Designing a minibinder for a Methanocaldococcus helicase domain protein

The target is a helicase superfamily 3 single-stranded DNA/RNA virus domain-containing protein from an unclassified Methanocaldococcus.

Target sequence: MDYITLINYIKRNYSSKFLTDSQKEAYNKLKKFLLFDNVVNLYGKSGVGKTFLGWVFAKDNNFIYFKTEEEFKKYKTTRKMNVIIDNGELNDGRNIRRLISLKANKAIYISKGETLDYSVKLTLNWRDVEHVLENISPIIEKNKNIYIDNFFDSDLNLWKVFKVMTYGY

Starting binder: SREEELARLRAQVEKHPQLGMHYAIIKGYARMQSAAESDEERARLERQIESLIDKLEAKLAQQ

The predicted pose of the binder on its target:
Amino acid sequence: MDYITLINYIKRNYSSKFLTDSQKEAYNKLKKFLLFDNVVNLYGKSGVGKTFLGWVFAKDNNFIYFKTEEEFKKYKTTRKMNVIIDNGELNDGRNIRRLISLKANKAIYISKGETLDYSVKLTLNWRDVEHVLENISPIIEKNKNIYIDNFFDSDLNLWKVFKVMTYGY
Amino acid sequence: SREEELARLRAQVEKHPQLGMHYAIIKGYARMQSAAESDEERARLERQIESLIDKLEAKLAQQ
Repeated sequence: MDYITLINYIKRNYSSKFLTDSQKEAYNKLKKFLLFDNVVNLYGKSGVGKTFLGWVFAKDNNFIYFKTEEEFKKYKTTRKMNVIIDNGELNDGRNIRRLISLKANKAIYISKGETLDYSVKLTLNWRDVEHVLENISPIIEKNKNIYIDNFFDSDLNLWKVFKVMTYGY
Repeated sequence: SREEELARLRAQVEKHPQLGMHYAIIKGYARMQSAAESDEERARLERQIESLIDKLEAKLAQQ
């Protein structure tokens, strides 16, 4: 299974039972924070699993997931919705709230950095990586080469892990 | 056995979390090997797993 096929498999087969412990903690904090503010932030470095958490949350709670701010802006609706906006590029809470108020009641704004008063940080530890690999390894085709040393010089990143498991580098 | 070897390595990696990613990938390759459908694939993965374990043990010895 190549990298693109793996990503599409994950998109088709996601459920809350496949969340890491770090993602489960973040999920619960997001639910809690939405009791206190209608716009909350999920943030973390690239590749820590924010998108998968967003898909699971959207499915479980009847939120509409948007891959980008542009996708959200273009979506035509006659009523306000509960939404998740991934890959957020705004860094000012007032601008984020203006964006959300166009079409949304409740929102989770997903970004790399902290952007709102009610923000949840998602991180990735090696035990989270082990859990992810246990879930996906039976469906991955083997690779021919590994350049493992490249992963010890940088922060943990699921995209790098998936590349090593599929391409071997 | 491989399961015993991985359990020993896990215990050492818990003392040196910076090597946790290395261990996690070895564990992932072992799972791929268990799911492999051909002896050729299993043998290839066996060699890769052994190489990764040797490298991890060398790094652990430097701790």

Every structure, gain and loss described here is a computed estimate, not a measurement.

Is the binder with M21E and G28F predicted to be stronger or weaker than the template, meaning the best design so far? Weaker. These swaps add a charge and a bulky ring to its second helix. Neither the variant nor the starting design has a reliable placement on the target, so contacts cannot explain the drop.

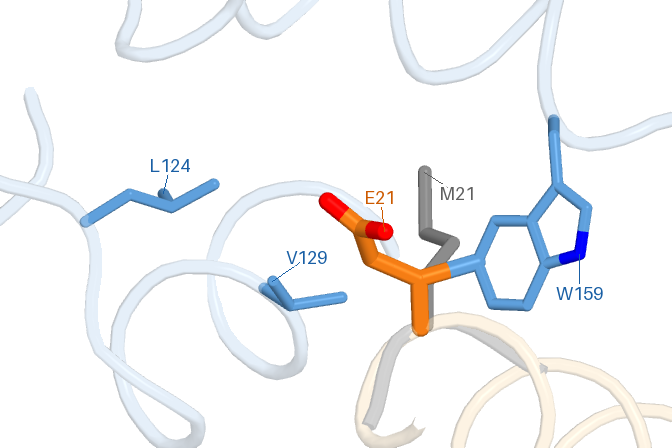
M21E near target L124, V129 and W159, with the old binder laid onto the new pose; in close-ups the old side chain is gray, the new one orange and target residues blue. Dashes in these pictures mark polar contacts in a single prediction; the text follows the consensus of the predictions, so the two can differ.

Following G20E and Y29M in the second helix and K55L in the third, how does predicted binding compare with the template's? It is worse. Again neither design settles into a trustworthy pose, which leaves the cause open.

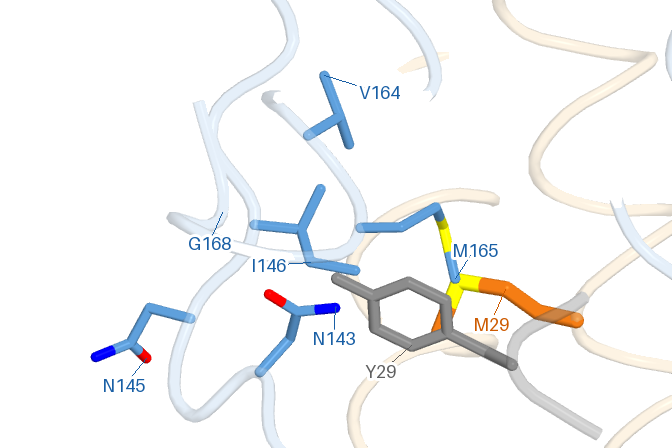
Y29M with target N143, N145, I146, V164, M165 and G168.

True or false: with G28I and E41D, the binder is no longer expected to bind as well as the template. False; it is predicted to bind better, and now has a credible pose. Glycine offered no side chain, whereas I28 rests against target L133 and E134. D41, in the third helix, makes no lasting contact. Added nonpolar surface and a firmer helix at 28 are plausible causes, though the swaps are not tested apart. This variant becomes the template.

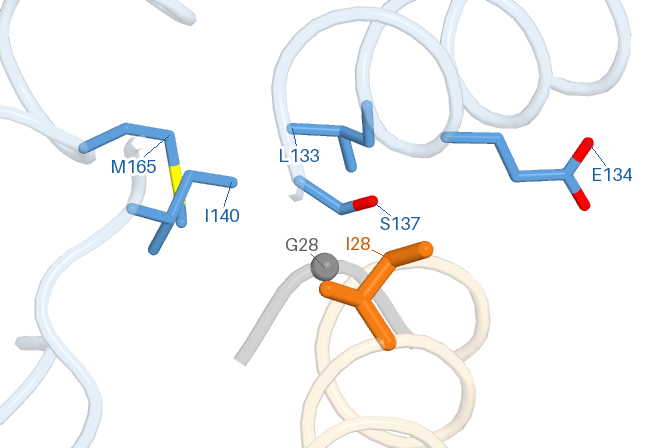
G28I with target L133, E134, S137, I140 and M165.

Is the R10Q, M21E and I25V variant a weaker or stronger partner for the target? Much weaker, the prediction suggests, and its pose is uncertain. In the template, first-helix R10 lies against target W126 and pairs with E130, despite the like charge of nearby R127. Binder M21 meets target V129, F151 and V161, and I25 meets I146 and I148. Losing a salt bridge, putting a charge among greasy residues and trimming I25 could each hurt.

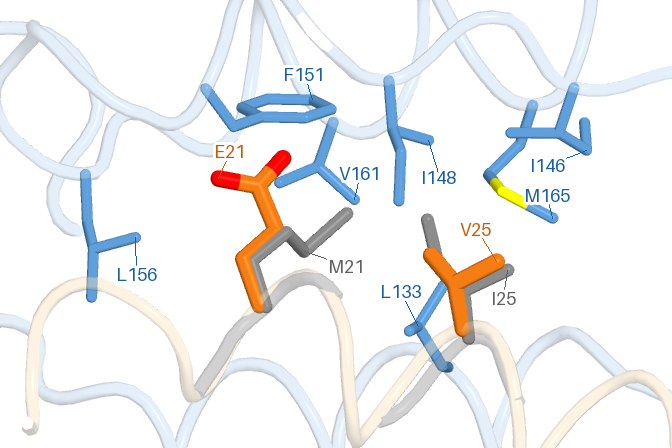
M21E and I25V, laid onto the earlier design's pose, with target L133, I146, I148, F151, L156, V161 and M165.

Do L19P and Q48E make a stronger or weaker binder than the template? Far weaker in the prediction, with no dependable pose. Binder L19 has no regular target contact, but proline may disturb the second helix. Q48, in the third, donates a hydrogen bond to the backbone of target K144 and also bonds with N145. Glutamate lacks that amide donor.

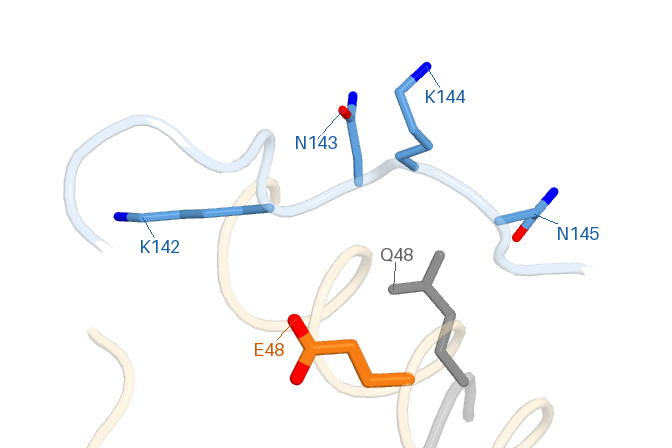
Q48E, laid onto the earlier design's pose, with target K142, N143, K144 and N145.

After R10W and I25M, how does the binder compare with the template? It is predicted to bind far worse and cannot be placed reliably. Tryptophan cannot reproduce R10's salt bridge to target E130, and flexible methionine may fit against target I146 and I148 less snugly than branched isoleucine.

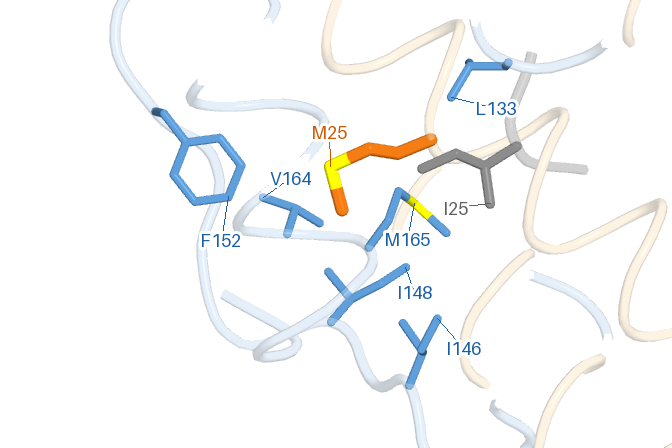
I25M with target L133, I146, I148, F152, V164 and M165.

True or false: R10Y and M21F leave the binder short of the template's predicted binding. True, by a wide margin, and the pose becomes doubtful. Tyrosine removes the charge that pairs with target E130. Phenylalanine keeps position 21 nonpolar, but its rigid ring may crowd target V129, F151 and V161.

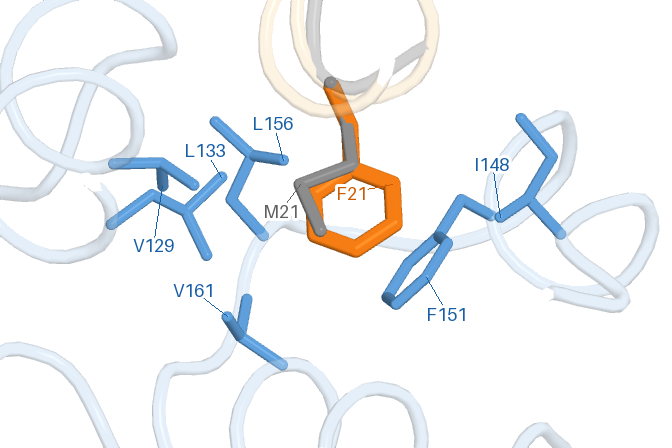
M21F, laid onto the earlier design's pose, with target V129, L133, I148, F151, L156 and V161.

Is the M21A, L45Y and K55Q variant a weaker or stronger partner? Much stronger, by the computed estimate. A21 keeps target V129 and trades F151 and V161 for F152 and L156. In the third helix, Y45 leans on target K142, which leucine only grazed. Q55 lies against target Y147 and hydrogen-bonds to the I148 backbone, where lysine had no stable contact.

Binder L19, I25 and I28 also gain target D153, F152 and S137 respectively, although Y29 and Q48 each lose a hydrogen bond. A small residue at 21 may let the helix seat better, but no swap can be credited alone. All three carry forward into the new template.

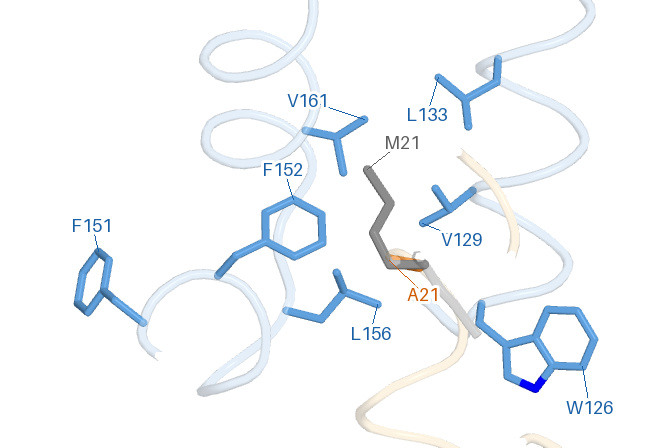
M21A with target W126, V129, L133, F151, F152, L156 and V161.

With R10M and L52M, is the binder stronger or weaker than the template? Much weaker, as modelled. M10 still touches target W126, but loses both the E130 salt bridge and the repulsion from R127. M52, in the third helix, keeps leucine's partners, target I146 and I148. Binder V13 and A21 slip off target W126 and V129, so the arginine may help hold this end in place.

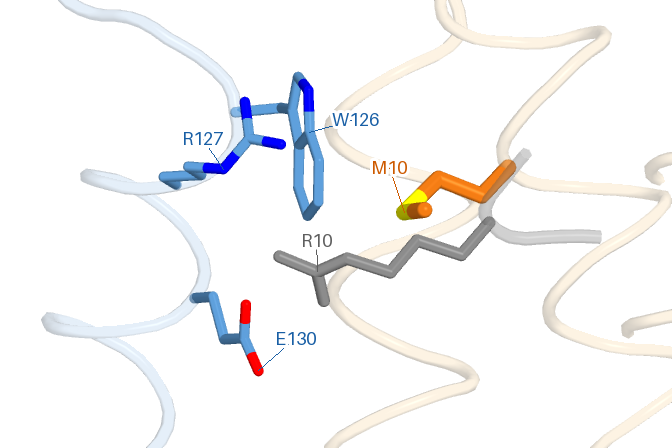
R10M with target W126, R127 and E130.

Following A21G, Y23V and Y45F, how does predicted binding compare? It is far worse than the template's, and no clear pose emerges. Glycine removes the methyl that meets target V129, F152 and L156, and may loosen the helix. Valine gives up the ring that Y23 sets against target W126. Position 45, beside target K142, loses only a hydroxyl.

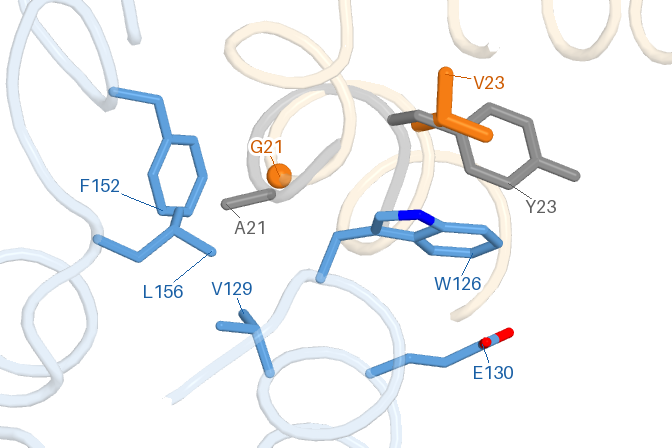
A21G and Y23V with target W126, V129, E130, F152 and L156.

True or false: with I25A and Y29Q, the binder is no longer expected to match the template. True; predicted binding falls sharply and the placement is unreliable. Binder I25 covers target I148, F152 and M165, and Y29 covers I146 and M165. Shrinking one and making the other more polar probably leaves this hydrophobic patch poorly filled.

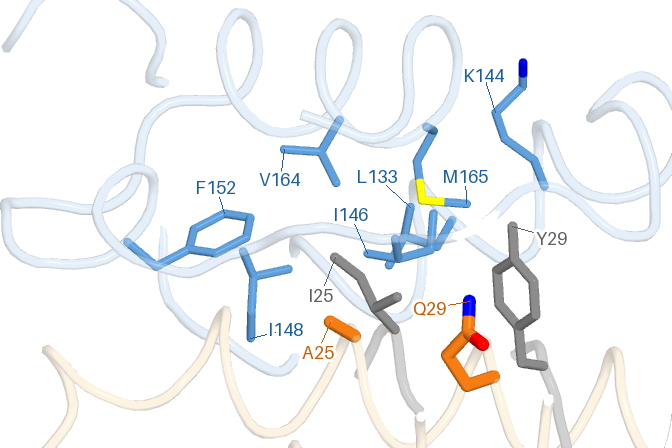
I25A and Y29Q with target L133, K144, I146, I148, F152, V164 and M165.

Do K27R and M32Q, both in the second helix, make a weaker or stronger partner? A much weaker one, the model indicates. R27 keeps the salt bridge to target E130 and adds packing with it and W126. Binder R31 also pairs with E130, while R10 loses that bridge. Q32 only brushes target I140 and K142, where methionine sat firmly. The extra charge pairing seemingly cannot offset the losses.

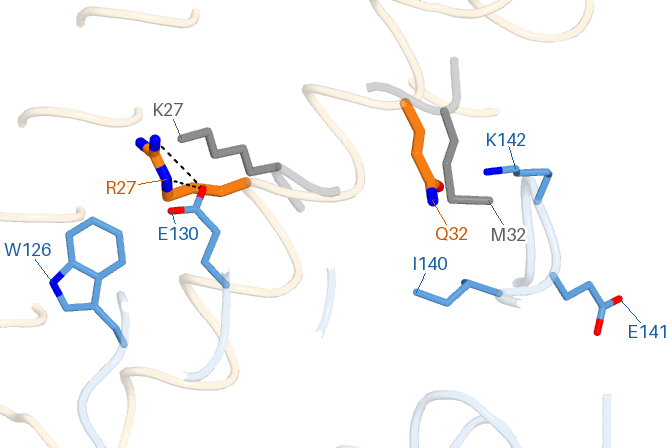
K27R and M32Q with target W126, E130, I140, E141 and K142.

Is the Q18R and R31Y variant stronger or weaker than the template? Far weaker, by prediction. Both sites are in the second helix. Position 18 stays marginal, skimming target F151 and F152 instead of D153. R31 both lies along target E134 and forms a salt bridge with it, whereas Y31 holds no contact. That lost pairing is a likely cause, though binder L19 and A21 also change partners.

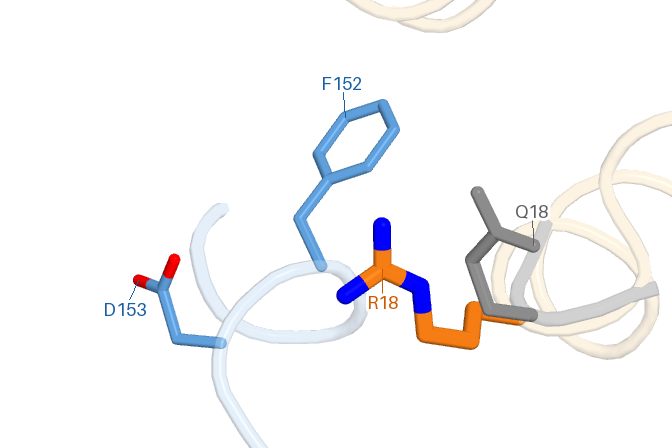
Q18R with target F152 and D153.

After I25T and M32W, how does the binder compare with the template? Its computed binding is far worse. Smaller, polar T25 meets target I146 and I148 but no longer F152 or M165, and binder Y29 loses M165 too. W32 keeps target I140 and K142 and adds a hydrogen bond to the S137 backbone. That bond apparently cannot replace the central hydrophobic packing.

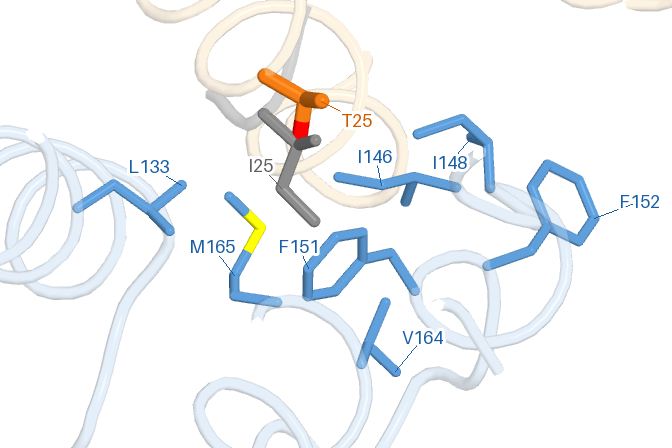
I25T with target L133, I146, I148, F151, F152, V164 and M165.

True or false: with P17M, D41H and R44L, predicted binding drops below the template's. True, far below, with no convincing pose. P17, at the start of the second helix, hardly reaches target W126. In the template, binder D41 forms a salt bridge with target K142, and R44 hydrogen-bonds to N143. Histidine lacks the negative charge and leucine the donor, so the grip on this loop probably suffers.

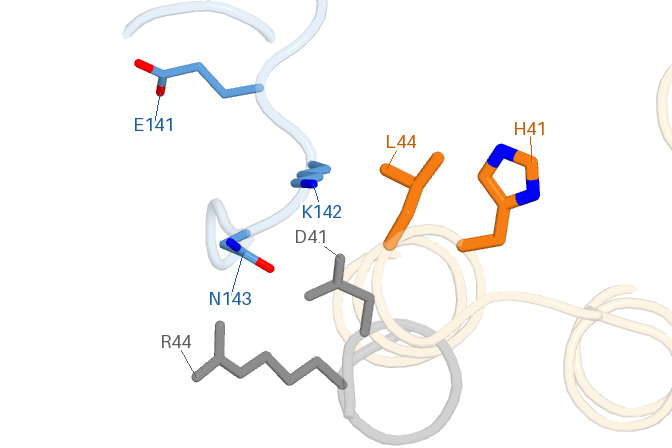
R44L and D41H, laid onto the earlier design's pose, with target E141, K142 and N143.

Is the Y23V, Y45W and L52F variant a weaker or stronger partner? Much weaker, according to the model, and its position is unsettled. Valine again removes the ring beside target W126. The larger side chains at 45 and 52 may also crowd target K142 and the I146 and I148 pair.

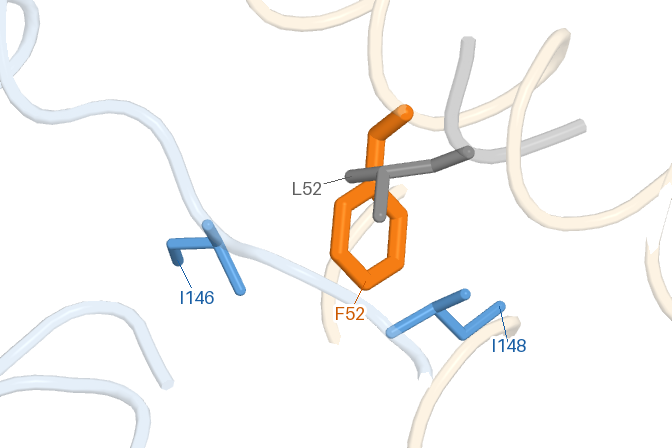
L52F with target I146 and I148.

Do V13Q, D41E and R44Q give a stronger or weaker binder than the template? A far weaker one in the prediction. E41 preserves the salt bridge to target K142, but Q44 loses the hydrogen bond to N143 and only skims the loop. In the first helix, Q13 gives up valine's contact with target W126, and R10 loses its bridge to E130. Both ends of the interface seem to loosen.

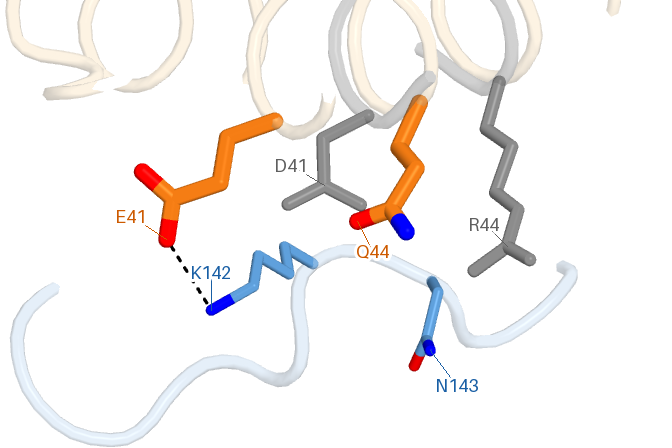
D41E and R44Q with target K142 and N143.

Following Y45L, I49V and E50D, all in the third helix, how does predicted binding compare with the template's? It is better. The restored L45 rests on target K142 as tyrosine did, so a ring is not required there. Positions 49 and 50 make no persistent target contact before or after. Binder Y29 gains target I140, but the contacts do not clearly explain the improvement. These swaps are kept.

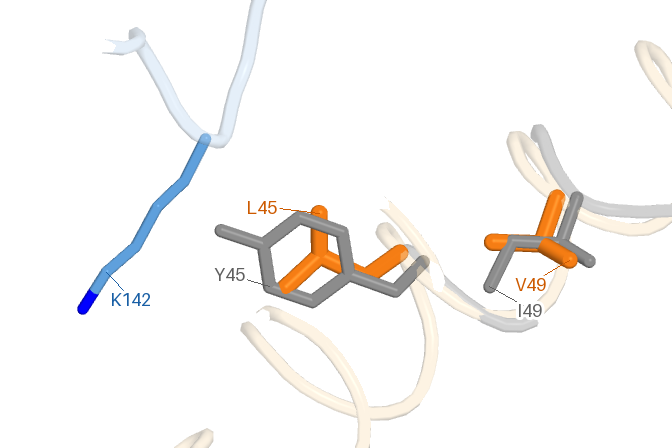
Y45L and I49V with target K142.

This last template is the best design overall, with a confidently modelled interface and far better predicted binding than the start. It differs from the start by M21A, G28I, E41D, I49V, E50D and K55Q.

Final binder: SREEELARLRAQVEKHPQLGAHYAIIKIYARMQSAAESDEDRARLERQVDSLIDQLEAKLAQQ

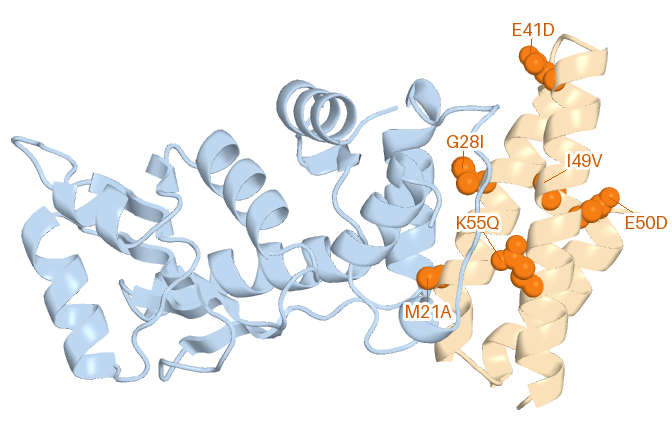
The whole final complex, with the target pale blue, the binder pale orange and side chains that differ from the start as orange spheres.

What does this target want from a binder? Since every step combines swaps, preferences at single positions are inferences. The predictions favor a hydrophobic center on the second helix: small A21 against target V129 and F152, I25 against I148, F152 and M165, and I28 against L133, E134, S137 and I140. Binder Y29, M32 and L52 extend that cover over target I140, I146 and I148, while R10, V13 and Y23 gather around target W126.

Around this center, the predictions favor complementary charges, with binder E14, K27, R31, D41 and K59 pairing with target R127, E130, E134, K142 and D153 respectively. They also favor hydrogen-bond donors along the target's loop: binder R44 for N143, and Q48 and Q55 for the backbone at K144, I146 and I148.

The predictions argue against glutamate, phenylalanine or glycine at binder position 21, proline at 19, and replacing R10, Y23, I25, R31, R44 or L52. Every variant with one of those changes fares worse, even when it gains contacts elsewhere.